# Mutating an antibody Fv against the protein component of ribonuclease P

The target, a bacterial ribonuclease P protein component: MTKTPLMLRAAKDFAALQHSDRSRSDRLLVARFVSNGLDRTRFGISTGRRVGGAVVRNRIRRRVREGLRALVPRFVPGWDVLLVVRPASSTASQAELAQALERLLHKGGALQGEGIPR

The starting antibody Fv: VH: EVQLVESGGDLVKPGGSLKLSCAASGFTFSEHYMSWVRQTPDKRLEWVATIFTSGSSTYYPDTVKGRFTISRDNAKNTLYLQMSSLKSEDTAMYYCTRLDPGYKGVSFVYDYWGQGTSVTVSS VL: NIMMTQSPSSLAVSAGEKVTMNCKSSQSLLDDDFEKKNRAWYQQKPGQSPKLLIYWASTRASGVPDRFTGSGSGTDFTLTISSVQTEDLAVYYCHQSLNPVSTTFGGGTKLEIK

Co-folded model of the target and the binder:
């Protein structure tokens, strides 16, 4: 029952995502999507210096993974997803971040089921 | 040449069961997502089921969930649809379809369709 | 939960005439480029299976003649046949596919040739 999101590792997979024009964004995140032909959906997380120093970037990366972990049962297979963290995320609550992840993944096609109203 | 050939359609009574088959050739079957799409007598098209490449991930709309099971045998290049608890509204032509996301693509289309197999559910 | 509405449900034209048919979705995803990537059209001639005609809203599938043009933005998409031929007698379906498991067809537009 305990599941963790699969993470992208290969440089070529990140490169494909950097140029994808299938994207959704909001104030906190940009999500880019490429179909991968697999029975799994995989994630990359990108943080830039505008998000903060190394400690802040590592914390926000952890928080994004935590938000993804809650969504694992609802992932639709077949996507590679790059999550680009925008500066506003460093001051966002975990609830706001989780809602942004859910919204962007659902609208991008990587999440099944209706988003939780709140 | 890509070919998809459905079989197993029949006349059945409400509450009955039926298993459809689709023989695939001309492509690497195990590398493609596959779906069943049905066409009802009024000519509307309705998605019925999708199966991912290994066969472990399967998905259905609420109209058939719990009654239909999609499966695949990658060694035999064959797609299946097991239907149970059939209703009159399940009457349709059932098409085997291939999804083509393209590796590193951004959309999914039904790029090949079989000829269809007819299912009639009538008392 | 996207619904697709096609109009008209049927029409009849003479060979050589221009035809436009419409498809409206119940929702916009707020990004016009994203909506285009999810849109396709299929052609079903009498007695045949559906065949992919247009994908990405405006890209013709292989072998599709230049007279077929797809366009549109937001919730409104169109298929245009610039000079209808007798072999274009068919039902045309618009289609959206967010992913392999969230996919919807319009009700179809039947094209007849006088």
């Amino acid at each position: 029952m305990t599941k963790t999101p699969l993470m992208l590792r290969a440089a070529k997979d990140f490169a494909a995502l950097q140029h994808s024009d299938r994207s959704r964004s909001d104030r906190l995140l940009v999500a880019r999507f490429v179909s991968n032909g697999l029975d799994r959906t995989r994630f990359g997380i990108s943080t830039g210096r505008r998000v903060g120093g190394a400690v802040v970037r590592n914390r926000i990366r952890r928080r994004v993974r935590e938000g993804l972990r809650a969504l694992v049962p609802r992932f639709v297979p077949g996507w590679d997803v790059l999550l680009v963290v925008r500066p506003a995320s460093s001051t966002a609550s975990q609830a706001e971040l989780a809602q942004a992840l859910e919204r962007l993944l659902h609208k991008g096609g990587a999440l099944q089921g209706e988003g939780i109203p709140r | 040449e890509v070919q998809l050939v459905e079989s197993g359609g029949d006349l059945v009574k409400p509450g009955g069961s039926l298993k459809l088959s689709c023989a695939a050739s001309g492509f690497t079957f195990s590398e493609h997502y596959m779906s069943w799409v049905r066409q009802t007598p009024d000519k509307r098209l309705e998605w019925v089921a999708t199966i991912f490449t290994s066969g472990s991930s399967t998905y259905y709309p609420d109209t058939v969930k719990g009654r239909f099971t999609i499966s695949r045998d990658n060694a035999k290049n064959t797609l299946y649809l097991q239907m149970s608890s059939l209703k009159s509204e399940d009457t349709a032509m059932y098409y085997c379809t291939r999804l083509d996301p393209g590796y590193k693509g951004v959309s999914f289309v039904y790029d090949y369709w079989g000829q269809g197999t007819s299912v009639t559910v009538s008392s | 939960n996207i619904m697709m509405t096609q109009s008209p449900s049927s029409l009849a034209v003479s060979a050589g005439e221009k035809v436009t048919m419409n498809c409206k979705s119940s929702q916009s995803l707020l990004d016009d480029d994203f909506e285009k990537k999810n849109r396709a059209w299929y052609q079903q001639k009498p007695g045949q299976s559906p065949k992919l005609l247009i994908y990405w809203a405006s890209t013709r599938a292989s072998g599709v003649p230049d007279r077929f043009t797809g366009s549109g933005s937001g919730t409104d998409f169109t298929l245009t046949i610039s000079s209808v031929q007798t072999e274009d007698l068919a039902v045309y379906y618009c289609h959206q596919s967010l992913n392999p498991v969230s996919t919807t067809f319009g009700g179809g537009t039947k094209l007849e040739i006088k």

The prefixes H: and L: mark the antibody's heavy and light chains, and unprefixed residues belong to the target. Numbering is sequential along each chain. All structures and outcomes were computed by a predictive model, not measured, so real binding may differ.

The site included a charged stretch from Asp21 to Arg24, a strand and loop from Val34 to Asp39, a largely nonpolar patch from Val76 to Trp79, and a helix end around Lys107.

Design 1. The mutations were H:V106Q and L:V101I. In CDR-H3, H:Val106 had rested against Arg22 and hydrogen-bonded to it through its backbone, while L:Val101 in CDR-L3 had touched Val76. With this pair, predicted binding improved, and the design became the current lead. The glutamine kept the old contacts, reached Ser20 and Asp21, and bonded to the backbones of Asp21 and Arg22. The isoleucine added Gln112. An amide probably suited these backbone groups better than valine did, though either mutation could have contributed.

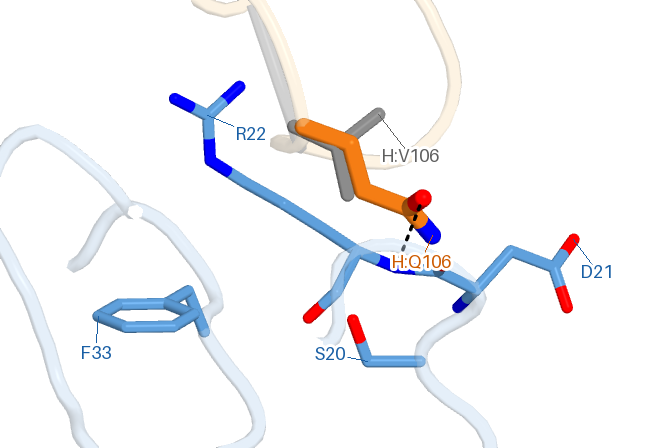
H:V106Q beside Ser20, Asp21 and Arg22, with the old side chain gray, the new one orange and target residues blue. Throughout, dashed lines are the polar contacts of just the one model drawn; the description keeps to bonds found in a majority of the models.

Design 2. H:Y59M replaced a tyrosine lying against Pro77, and H:S107T a serine that grazed Arg22. In the modelled complex, this variant reduced affinity and was dropped. The methionine only brushed Gln112, and the threonine made no lasting contact. Losing the ring against proline may have outweighed the new bonds that neighbouring CDR-H2 residues made to Asp39.

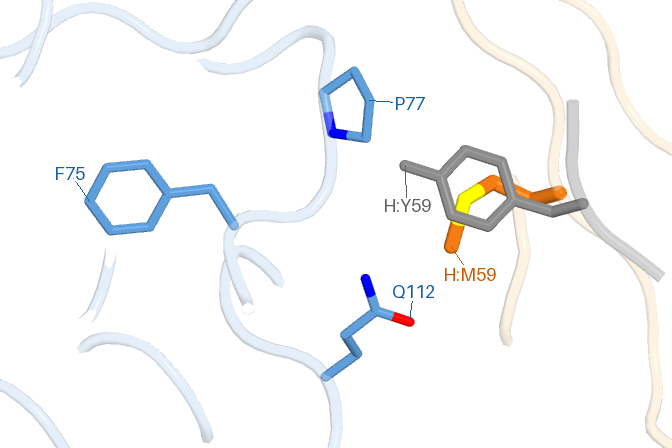
H:Y59M near Phe75, Pro77 and Gln112.

Design 3. H:S57R and L:L29I altered peripheral residues, the serine skimming Asp39 and Pro77 and the leucine skimming Lys107. For this binder, the pair was predicted to be neutral, and the current lead stood. The arginine settled against Pro77 and the isoleucine held no contact, suggesting that little depended on either position.

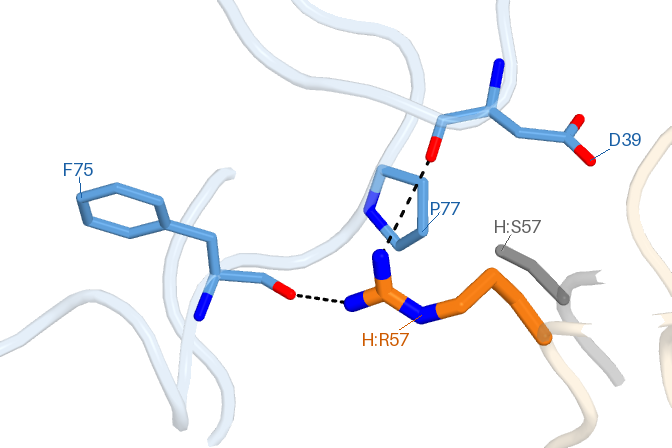
H:S57R near Asp39, Phe75 and Pro77.

Design 4. H:S54T changed a serine hydrogen-bonded to Asp39, and L:D31G removed an aspartate paired with Arg24. Computed binding was essentially unaffected, and neither mutation was kept. Threonine, which also carries a hydroxyl, preserved the bonds and added packing against Asp39. Glycine gave up the salt bridge, which was perhaps dispensable or offset by that packing.

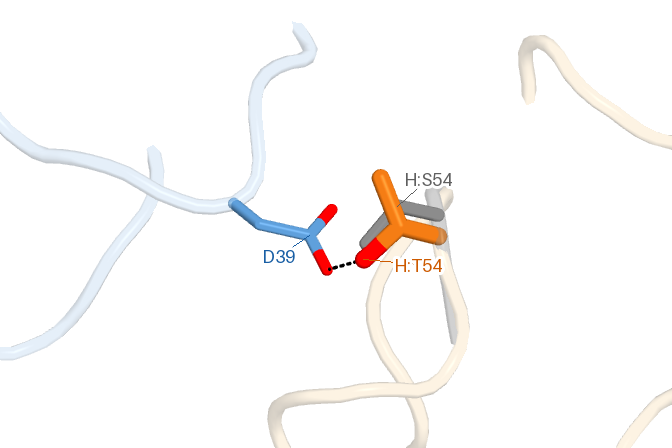
H:S54T beside Asp39.

Design 5. H:T53N came with H:Q106F. The threonine had bonded to Asp39 and the Gly37 backbone, and the glutamine had lain along Ser20 to Arg22. The variant lowered predicted affinity and was set aside. Asparagine lost the side-chain bond to Asp39, phenylalanine turned to Trp79, and H:Gly105 lost its backbone pairing with Ser35. Nonpolar packing apparently did not repay the missing hydrogen bonds.

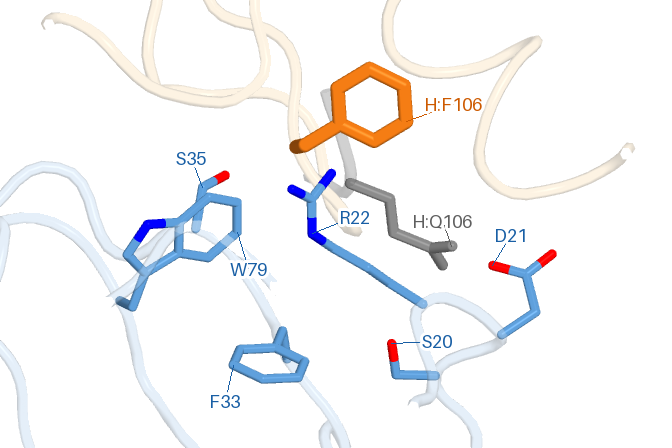
H:Q106F with Ser20, Asp21, Arg22, Ser35 and Trp79.

Design 6. H:T53H and H:S54R replaced the adjacent CDR-H2 hydroxyls that held Asp39. The pair was predicted to hinder binding severely and was discarded. The model could not place the antibody reliably, so no new contacts could be read. The larger side chains plausibly crowded a loop fitted closely around the carboxylate.

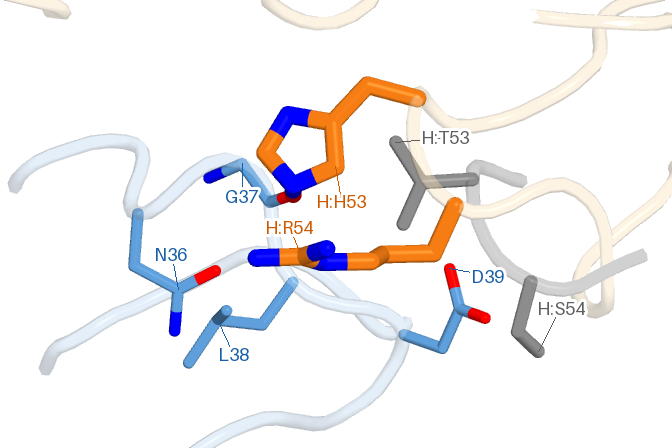
H:T53H and H:S54R by the loop from Asn36 to Asp39.

Design 7. H:E31K changed a CDR-H1 glutamate with no stable contact, and L:N38D a CDR-L1 asparagine hydrogen-bonded to Arg22. With these mutations, modelled binding improved, making this design the current lead. The aspartate formed salt bridges with Arg22 and Arg24, while the lysine remained unengaged. Placing a negative charge beside the arginines was the likeliest explanation, although neither mutation was tested alone.

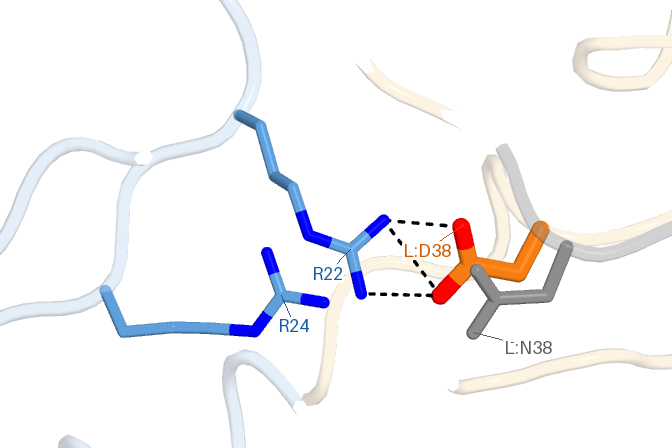
L:N38D beside Arg22 and Arg24.

Design 8. L:L30D and L:L98S replaced two leucines. The first had grazed Arg118, and the second had leaned on Gly109 while its backbone bonded to Arg22. The variant reduced the complex's expected affinity and was not kept. The aspartate merely brushed Arg103, and the serine kept the backbone bond but lost Gly109. Less nonpolar cover at the helix end may have mattered.

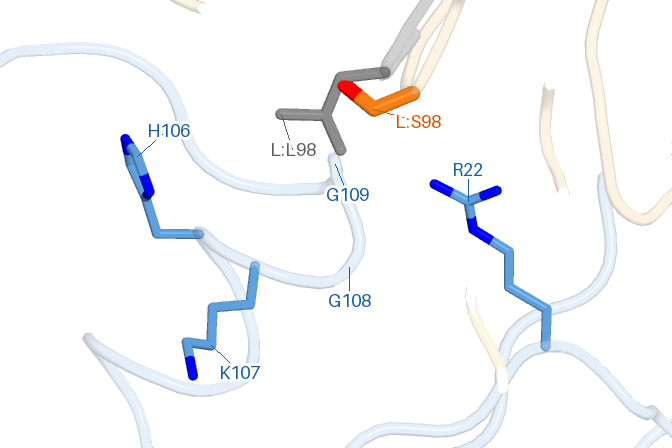
L:L98S near Arg22 and His106 to Gly109.

Design 9. L:F34H and L:D38T altered a ring lying against Arg24 and Lys107 and the aspartate bridging Arg22 and Arg24. Together they hindered predicted binding greatly, so the current lead stayed. Histidine bonded to Arg22 instead, threonine found no steady partner, and H:Gln106 lost contacts with Ser20 and Asp21. Salt bridges gained elsewhere in CDR-L1 seemingly could not compensate.

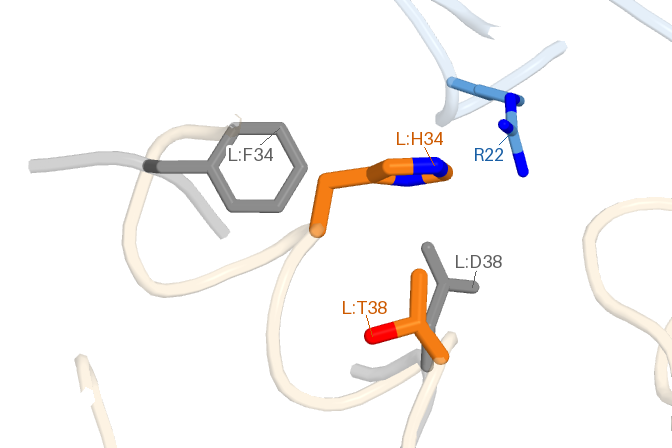
L:F34H and L:D38T near Arg22, with the old binder laid onto the new pose.

Design 10. H:G105E replaced a glycine whose backbone paired with Ser35, and L:D38N returned the arginine-bridging aspartate to asparagine. Computed binding suffered, and both were dropped. The glutamate made no stable contact, and the asparagine offered only a hydrogen bond to Arg22. A side chain probably obstructed the close approach to Ser35, but the lost charge could also have been responsible.

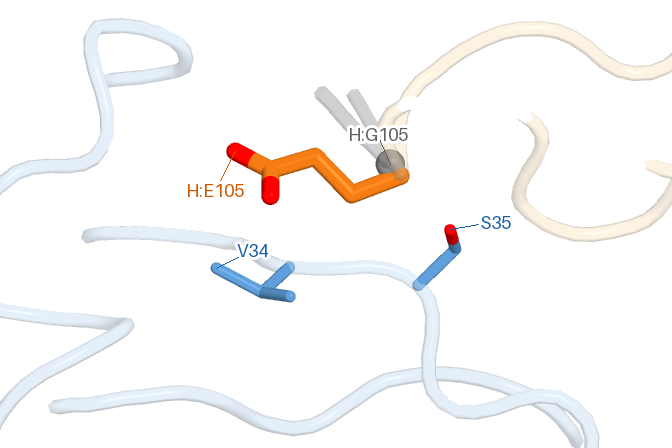
H:G105E beside Val34 and Ser35.

Design 11. H:G105P changed the same Ser35-bound glycine, and L:L98Y the leucine by Gly109 and Arg22. This variant cut modelled affinity sharply and was rejected. Tyrosine added bonds to the His106 and Lys107 backbones, but proline lost Ser35 and H:Thr53 let go of Asp39. Proline lacks a backbone NH and restricts loop shape, which may explain the result, though the bulky tyrosine could also have shifted the fit.

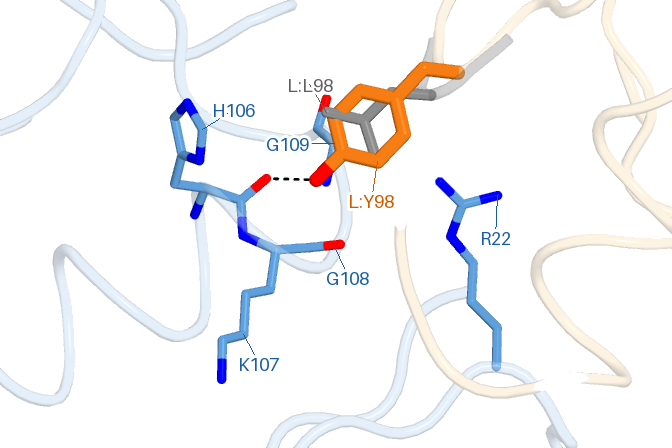
L:L98Y near Arg22 and His106 to Gly109.

Design 12. H:Y33G and H:F52P removed two aromatic rings. The tyrosine had covered Gly37, Leu38 and Gly78, bonding to the backbones of the first two, and the phenylalanine had lain against Asp39 and Pro77. The pair was expected to hinder binding severely and went no further. No reliable arrangement emerged, probably because so much packing surface was gone.

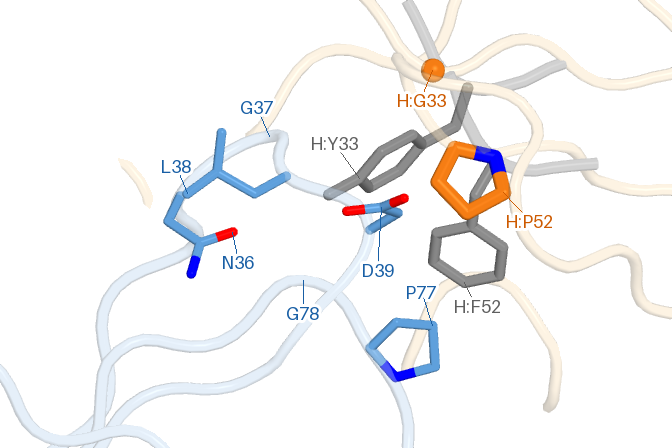
H:Y33G and H:F52P near Gly37, Leu38, Asp39, Pro77 and Gly78.

Design 13. H:F52I and H:Y59F changed the CDR-H2 rings touching Pro77, the first of which also met Asp39. Predicted binding suffered greatly, leaving the current lead in place. H:Phe59 still reached Pro77, but H:Ile52 touched only Asp39, and H:Tyr33 lost its packing on Leu38. This suggested, without isolating it, a need for a flat ring at H:52.

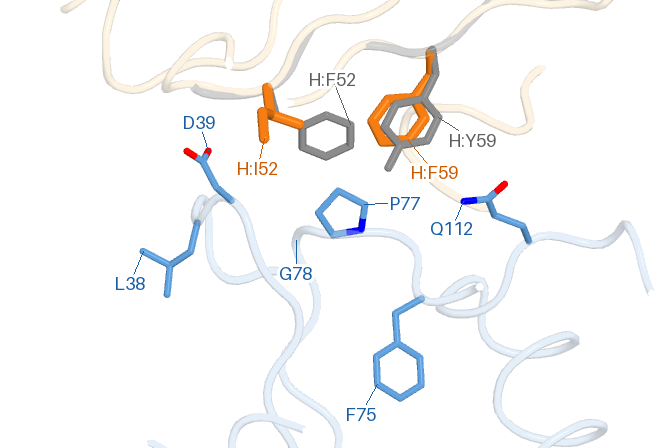
H:F52I and H:Y59F near Leu38, Asp39 and Pro77.

Design 14. H:F52H replaced that same phenylalanine over Asp39 and Pro77, and L:D31H an aspartate by then paired with Lys107. The variant strongly reduced computed affinity and was not adopted. Its placement was too uncertain for contacts to explain the loss. Histidine may have been too small and polar to replace phenylalanine, though the second mutation confounded that reading.

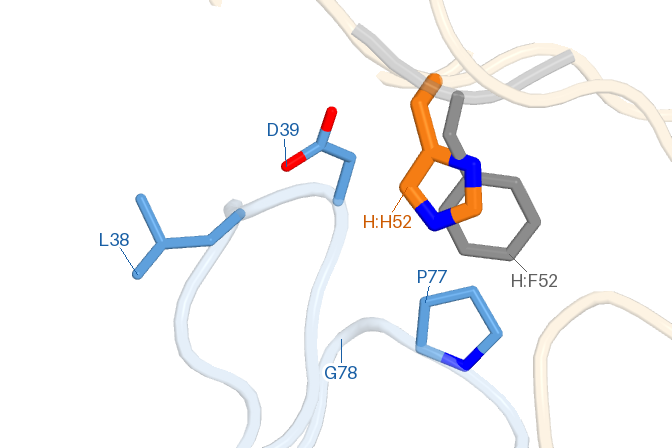
H:F52H near Leu38, Asp39, Pro77 and Gly78.

Design 7 was the best overall, carrying H:E31K, H:V106Q, L:N38D and L:V101I. It was predicted to bind far better than the starting Fv, with a confidently modelled interface.

Its sequence: VH: EVQLVESGGDLVKPGGSLKLSCAASGFTFSKHYMSWVRQTPDKRLEWVATIFTSGSSTYYPDTVKGRFTISRDNAKNTLYLQMSSLKSEDTAMYYCTRLDPGYKGQSFVYDYWGQGTSVTVSS VL: NIMMTQSPSSLAVSAGEKVTMNCKSSQSLLDDDFEKKDRAWYQQKPGQSPKLLIYWASTRASGVPDRFTGSGSGTDFTLTISSVQTEDLAVYYCHQSLNPISTTFGGGTKLEIK

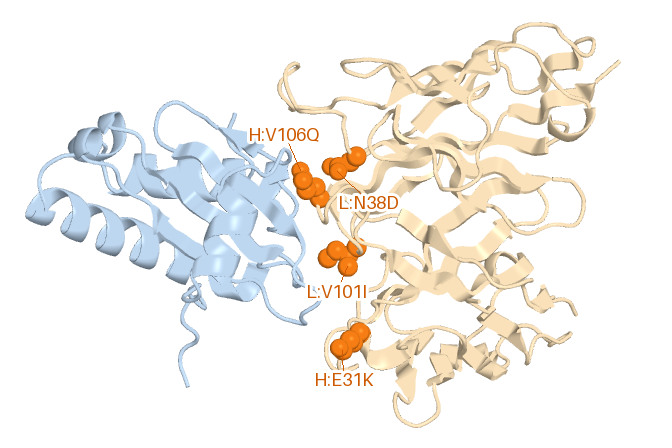
The final complex, with the target pale blue, the binder pale orange and side chains that differ from the start as orange spheres.

Against this target, the predictions favored glutamine at H:106 to bond with Ser20 to Arg22, and aspartate at L:38 to meet Arg22 and Arg24. They favored small hydroxyl residues at H:53 and H:54 around Asp39, glycine at H:105 against Ser35, and aromatic rings at H:33, H:52 and H:59 across Gly37 to Asp39 and Pro77. Nonpolar side chains at L:34, L:98 and L:101 supplied further packing. Because mutations came in pairs, each preference remained an inference. The predictions disfavored designs that replaced H:Phe52 or H:Gly105, crowded Asp39 with large side chains, or removed the negative charge facing the arginines.